Q: The target is a lactococcin 972 family bacteriocin from Mycobacteriales, possibly just one domain of it: MGAVGVAAAAIVNVDGGTWNYGVSSSKVWSYYQHHQKEHRASVSNGDGNYQDSWWKAPGVEARAETYATWSGNKSYYDVR

The starting nanobody, numbered sequentially along the chain, is: EVQLVESGGGLVQPGGSLRLSCTTSTSVSSFSLLGWYRQAPGKQRELVASISSDGRTNYADSMKGRFTISRDNARNTVFLEMNNLTTEDTAVYYCNAILRITPRKAVSYWGQGTQVTVSS

Here is the predicted structure of the unmutated complex.
Amino acid sequence: MGAVGVAAAAIVNVDGGTWNYGVSSSKVWSYYQHHQKEHRASVSNGDGNYQDSWWKAPGVEARAETYATWSGNKSYYDVR
Amino acid sequence: EVQLVESGGGLVQPGGSLRLSCTTSTSVSSFSLLGWYRQAPGKQRELVASISSDGRTNYADSMKGRFTISRDNARNTVFLEMNNLTTEDTAVYYCNAILRITPRKAVSYWGQGTQVTVSS
């Protein structure tokens, strides 16, 4: 049985942008910055709550977060 | 749905060794990045080690020379071999994986964590 509010976070460079994502005791998040292309960040949790930054212009960080659940927390980015 | 399951944690004495395993519900070769992160009580999360789909590894400075990340594609498993452990290595260790949905879209998954306790 897993722990409530798993706290783990990462920052990685992917697809030409910088992706900061993670889960803490209170939230799941996705922050994605791309300086050349339109981009987007979103999250979902184990209750089906979905939050979406929608498309952001190059240079504007896309940010999405929602409350964390016991399991099923997911972070996404997208580039176009 | 992708699932990540960590195992291999436990209690070990200072100077000891452990090998953590993270088994995935899909092929490990499908992930663009797999990694181990840890969080000690009262501290922020930190990268321990990561391995990319092409096999390139990255280690946090404090883990260099003591920890080794590897993968076994046949067993859908990524490993963290930890040697010369100290009390400062006590933490919950989490497996993280990035799965590419399309060429420019990805999702990350986390395991539930495995506790490592280094104590005499």

A: All the structures and binding outcomes here are computer predictions, not measurements.

Q: Is the N96G/A106F mutant a poorer binder than the starting design?

A: Yes, it is predicted to be poorer, and no reliable pose emerges. In the parent, CDR3 residue N96 hydrogen-bonds to target Y21, while A106 lies against target Y77 and pairs with its backbone. Glycine removes the hydrogen-bonding side chain and phenylalanine may crowd Y77, so either could be responsible.

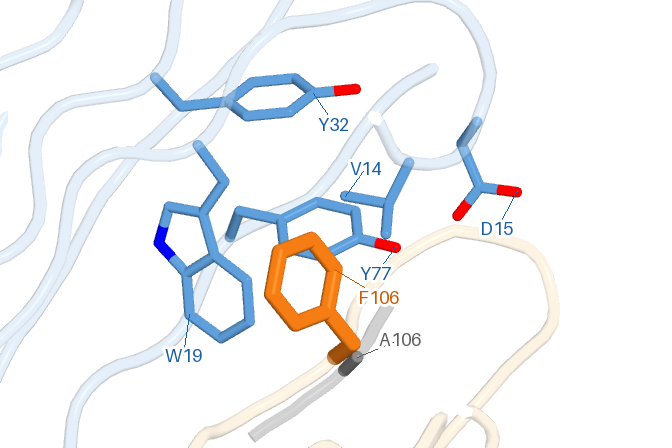
A106F, laid onto the parent's pose near target W19 and Y77, with the old side chain gray, the new one orange and target residues blue. Only one of the repeated predictions is pictured each time, with dashes for its possible hydrogen bonds; a bond that most other predictions lack is treated as absent in the text.

Q: Hypothetically, would I98F/R104E make binding worse or better?

A: Worse, by prediction, with the binding mode left uncertain. The parent's I98 rests on target W19 and Y21. Its R104 pairs with the backbone of target V79 but sits near the like charge of target K37. Glutamate would relieve that repulsion, though it might repel target D15 or D78, and phenylalanine may be too bulky at 98.

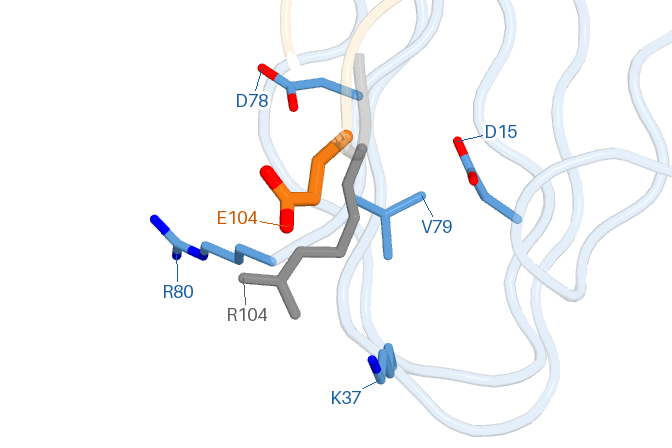
R104E with target D15, K37, D78, V79 and R80.

Q: Relative to the parent, is R104I/Y109L tighter or looser?

A: Looser in the model, which finds no dependable pose. Isoleucine removes the charge near target K37, while leucine replaces the CDR3 tyrosine that lies against target K74. Losing that ring might matter, but the two effects cannot be separated.

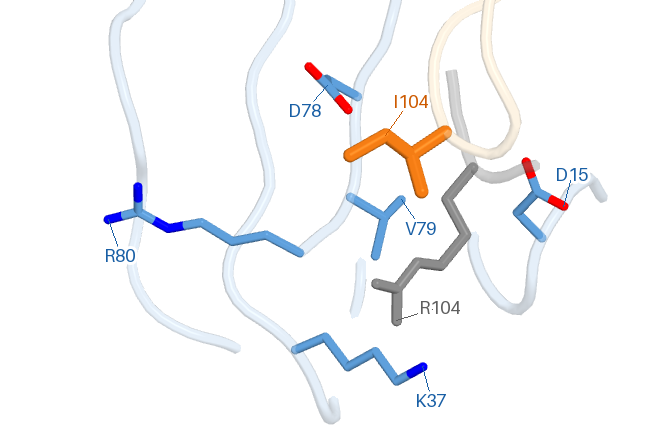
R104I beside target K37, D78 and V79.

Q: After L33F/Y109R, how well does the nanobody bind?

A: Probably less well than before, and its predicted placement is unclear. L33, in CDR1, only grazes target V12, and phenylalanine adds bulk there. Arginine at 109 would put a positive charge beside target K74, a plausible penalty.

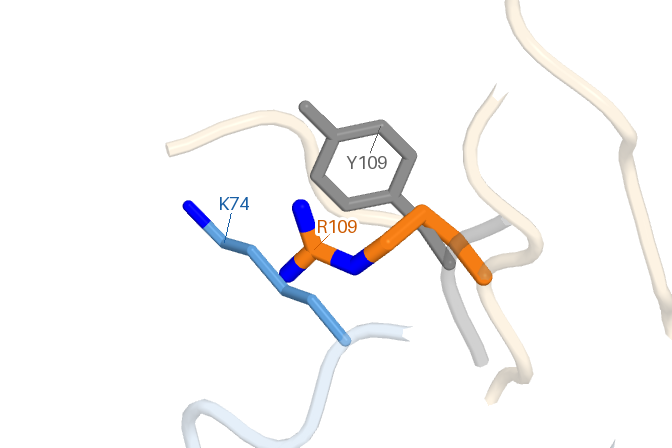
Y109R next to target K74.

Q: Would K105Y/A106G be a stronger or a weaker candidate?

A: Neither; it is predicted to be equivalent, so the parent stays. K105 touches only target D78, whereas tyrosine also reaches Y76 and Y77. Glycine keeps the backbone hydrogen bond to target Y77 but gives up alanine's packing, and binder I101 loses contact with Y76. The gains and losses may cancel.

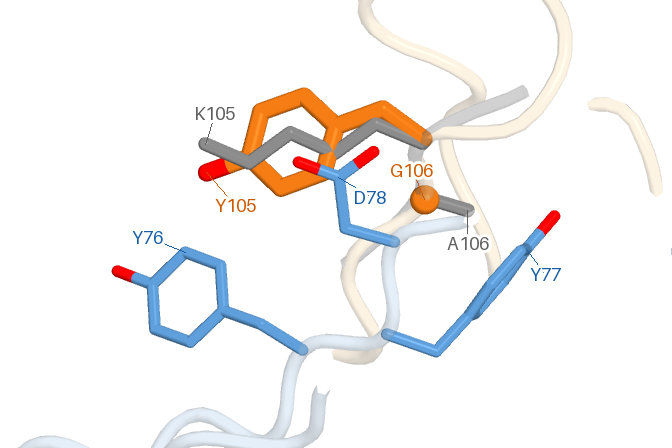
K105Y/A106G along target Y76, Y77 and D78.

Q: Before I put I98M/Y109W on the order sheet, does it hurt binding?

A: Yes, predicted binding suffers, with no trustworthy pose. Methionine is longer and more flexible than the isoleucine on target W19 and Y21, and tryptophan is larger than the tyrosine on target K74. Keeping a greasy residue and an aromatic one is apparently not enough.

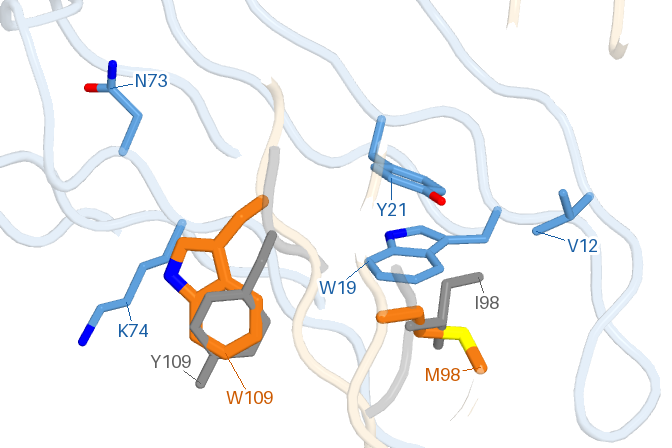
I98M/Y109W with target W19, Y21, N73 and K74.

Q: Is I98F/V107I a poorer binder than the parent?

A: Yes, it is expected to be poorer, and the model cannot place it with confidence. In the parent, V107 sits against target K74 and Y76, and I98 against W19 and Y21. Both substitutions add volume, which could push CDR3 away from the target strand it pairs with.

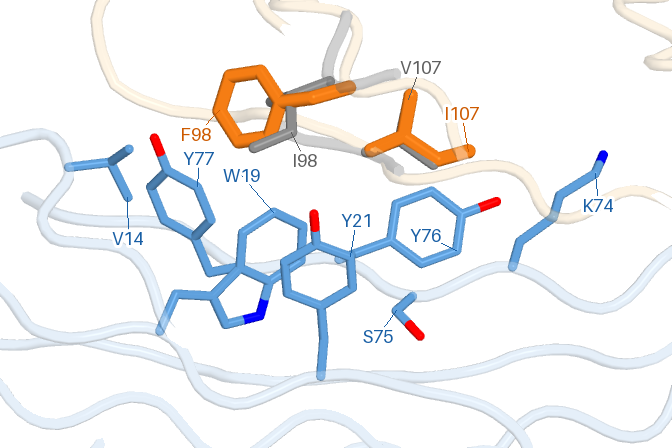
I98F/V107I among target W19, Y21, K74 and Y76.

Q: Would R104H/S108A make binding worse or better?

A: Better, the prediction says, and this mutant becomes the parent. Histidine keeps the packing and backbone hydrogen bond with target V79, but is mostly uncharged, so the repulsion from target K37 goes. Like serine, A108 pairs with the backbone of target S75 and touches W19 and Y21, and its methyl may suit those rings better than a hydroxyl. Either change could contribute.

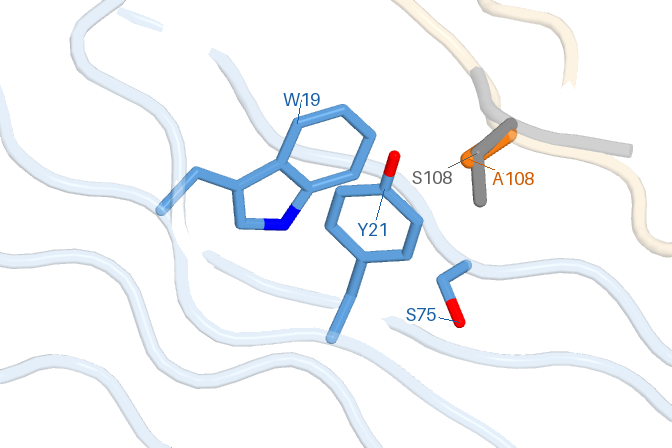
S108A with target W19, Y21 and S75.

Q: Against this parent, is I98L/H104Y tighter or looser?

A: Looser, as computed, and without a settled pose. Leucine shifts the branch point of the side chain on target W19 and Y21, and tyrosine puts a larger ring where histidine meets target V79. Shape could be the trouble at either site.

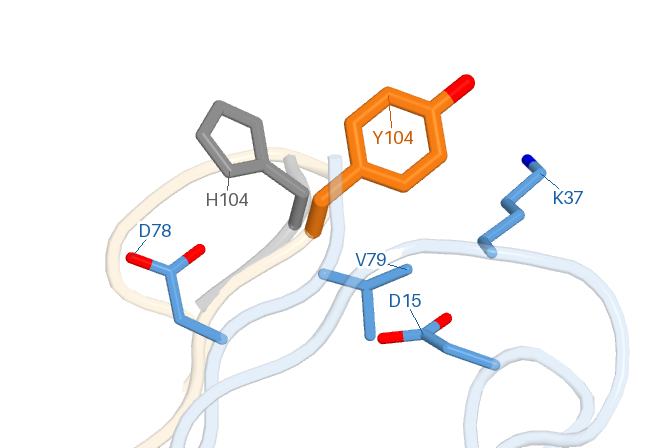
H104Y near target K37, D78 and V79.

Q: How well does it bind after H104K/A106I?

A: Probably far less well; the model offers no reliable complex. Lysine returns a positive charge to the neighborhood of target K37. Isoleucine puts a branched side chain where the small A106 fits against target Y77, possibly disturbing the backbone pairing.

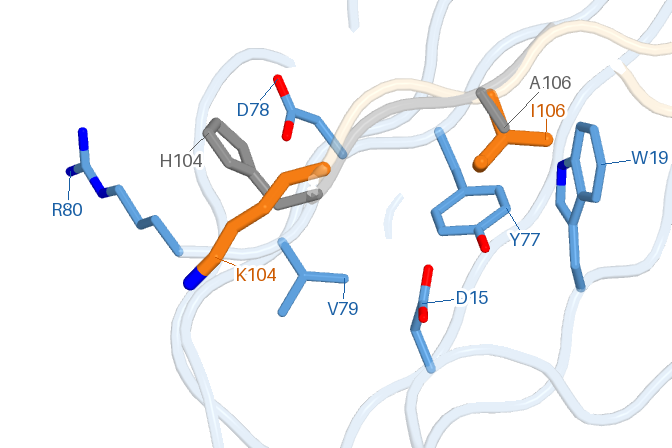
H104K/A106I with target W19, Y77, D78 and V79.

Q: Would V107F be a stronger or a weaker candidate?

A: Much weaker, it seems from the prediction, and the pose becomes uncertain. Here a single substitution is responsible. Valine favors strand geometry and fits against target K74 and Y76, where there is probably too little room for a phenyl ring.

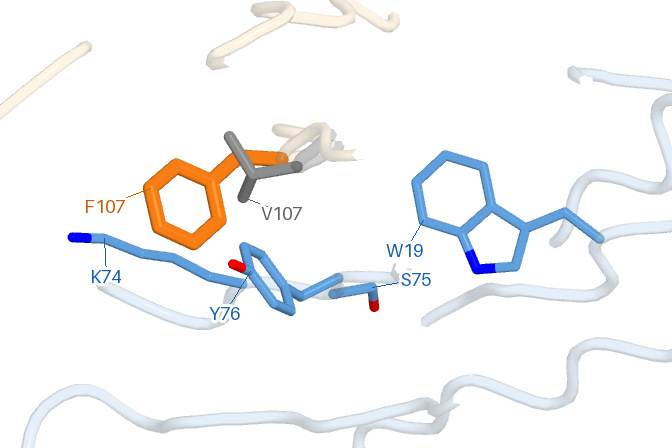
V107F beside target K74, S75 and Y76.

Q: Before I order H104K alone, does it hurt binding?

A: Yes, it is predicted to hurt. Lysine keeps both of histidine's contacts with target V79, but sits close to target K37, as the original arginine does. That points to charge repulsion. The drop is smaller than with H104K/A106I, suggesting that isoleucine at 106 carries its own cost.

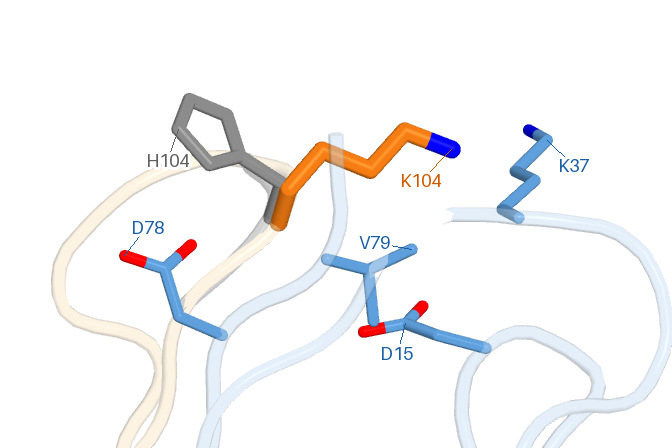
H104K with target D15, K37, D78 and V79.

Q: Is I98L alone a poorer binder than the parent?

A: Yes, poorer in the model. Isoleucine touches both target W19 and Y21, while leucine reaches only W19. The two are the same size and similarly hydrophobic, so the difference probably lies in how their branching fits the rings.

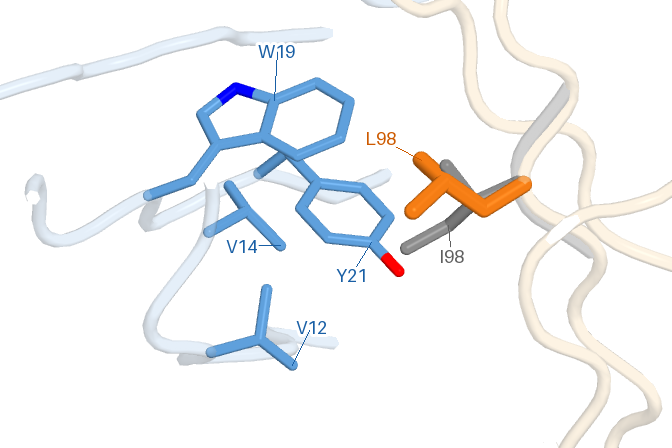
I98L with target V12, V14, W19 and Y21.

Q: Hypothetically, is binding worse or better with I98V/K105P?

A: Neither, by prediction, so the parent is kept. Valine also loses target Y21, while proline adds target Y76 to lysine's contact with D78. Elsewhere, binder R100 gains a salt bridge to D78, I101 leaves Y76, and H104 loses its hold on target V79. Proline may offset a cost at 98, or valine's isoleucine-like branching may simply be tolerated.

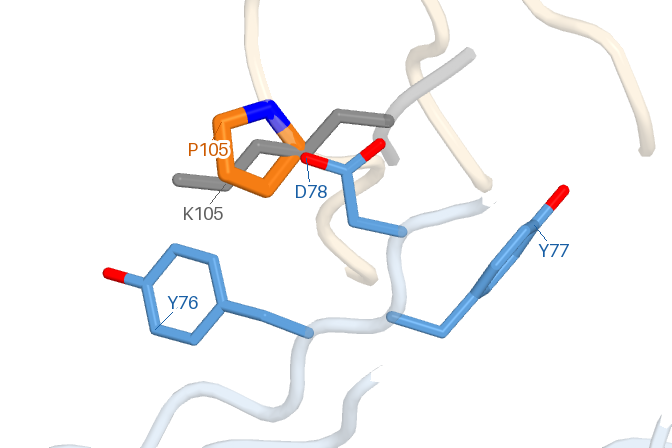
K105P against target Y76, Y77 and D78.

Q: Relative to the parent, is K105R tighter or looser?

A: Tighter, as modelled, and it is carried forward. Lysine merely rests on target D78. Arginine forms a salt bridge with it, hydrogen-bonds to target Y50 and lies against Y76. Its longer reach and broad guanidinium group likely explain the gain, even though binder V107 loses contact with target K74.

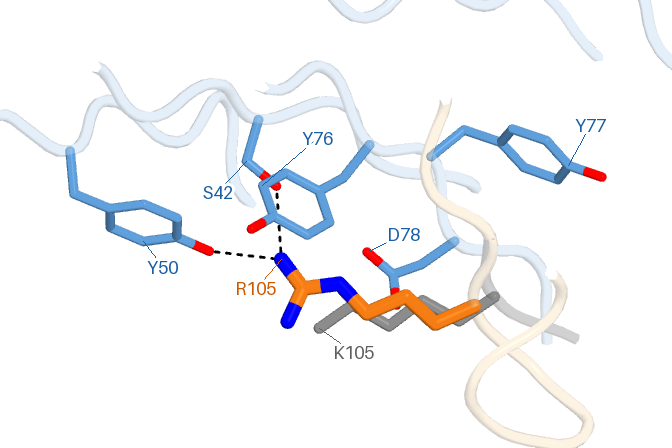
K105R with target Y50, Y76 and D78.

Q: After R105I/V107Y, how well does it bind?

A: Probably far less well, with no convincing predicted pose. Isoleucine cannot make arginine's bonds to target D78 and Y50. Tyrosine replaces the valine on target Y76 with a ring, echoing V107F, so crowding at 107 could be enough to explain it.

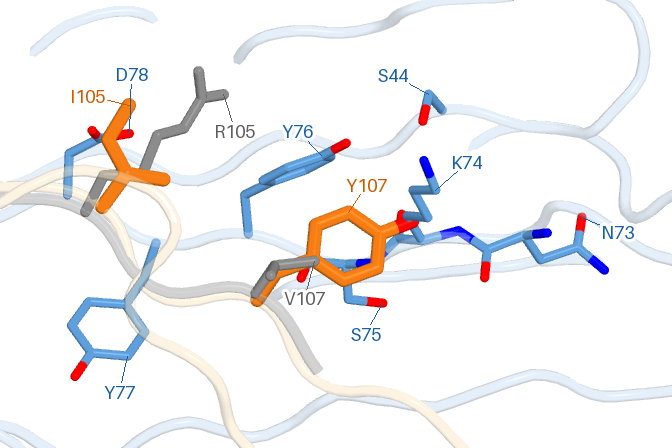
R105I/V107Y, laid onto the parent's pose, with target K74, Y76 and D78.

Q: Would P103S/R105P be a stronger or a weaker candidate?

A: Stronger, the model suggests, and it becomes the parent. Proline still touches target Y76 and D78 but gives up arginine's salt bridge and its bond to Y50. Binder R100 now bridges to D78, and V107 regains target K74. Meanwhile N96 stops packing on target Y21, and H104 loses its backbone bond to target V79. Neither proline nor serine at 103 has a lasting target contact. Moving the proline may reshape CDR3 favorably, but the contacts alone do not explain the gain.

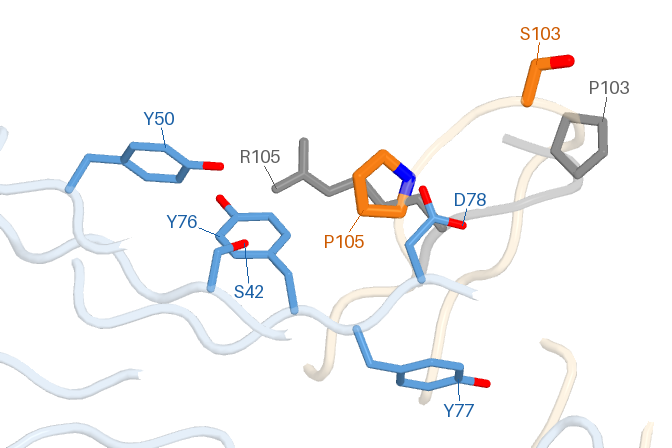
P103S/R105P with target Y50, Y76 and D78.

Q: Before L33Q/I98F goes on the order sheet, does it hurt binding?

A: Yes, predicted binding suffers badly, and no clear pose remains. In this parent, L33 rests on target V12 and I98 on target W19. Glutamine brings a polar group to a hydrophobic contact, and phenylalanine adds bulk. Every mutant containing I98F does worse, though it always has a companion that could share the blame.

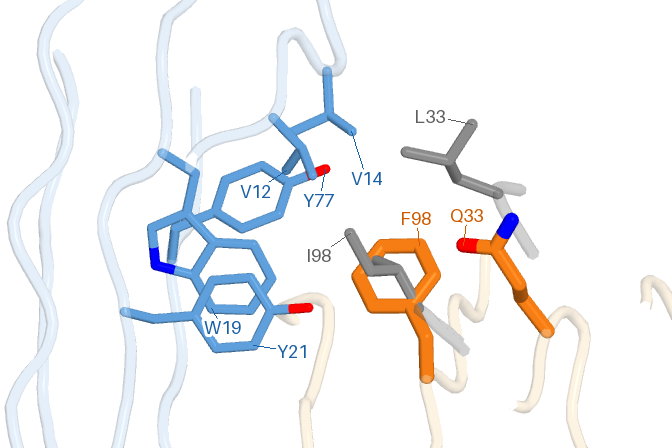
L33Q/I98F with target V12, W19 and Y21.

Q: Which design is best overall?

A: The one carrying P103S/R104H/K105P/S108A. It is predicted to bind far better than the start, with a moderately confident interface: EVQLVESGGGLVQPGGSLRLSCTTSTSVSSFSLLGWYRQAPGKQRELVASISSDGRTNYADSMKGRFTISRDNARNTVFLEMNNLTTEDTAVYYCNAILRITSHPAVAYWGQGTQVTVSS

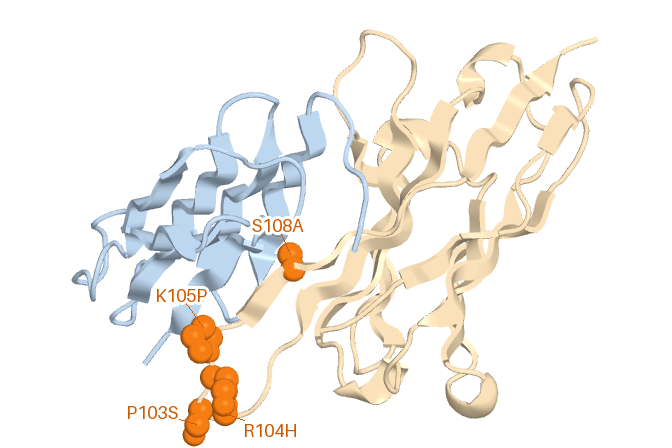
The final complex, target pale blue and binder pale orange, with side chains that differ from the start as orange spheres.

Q: What does this target want from a binder?

A: The predictions favor a CDR3 that runs alongside a target strand, with the backbones of binder 106 and 108 bonded to target Y77 and S75. Side chains there are best kept compact: alanine at 106 and 108, and valine at 107 against target K74 and Y76.

Around target W19 and Y21, they favor isoleucine at binder 98 and retain N96 as a hydrogen-bond partner for Y21. Binder L33 covers target V12, and framework residues Y37, R45 and W110 cover target A8 and A10, though those three are never varied.

Target D78 welcomes an arginine, either at binder 105 or from R100, which also pairs with target D15. The best design takes the second route, with serine at 103 and proline at 105 against target Y76.

The predictions argue against a positive charge at binder 104, near target K37, where histidine does best. They also disfavor an aromatic ring at 107 and leucine at 98. Extra bulk at 98 or 106, and replacing L33 or Y109, look risky too, but that evidence comes only from double mutants.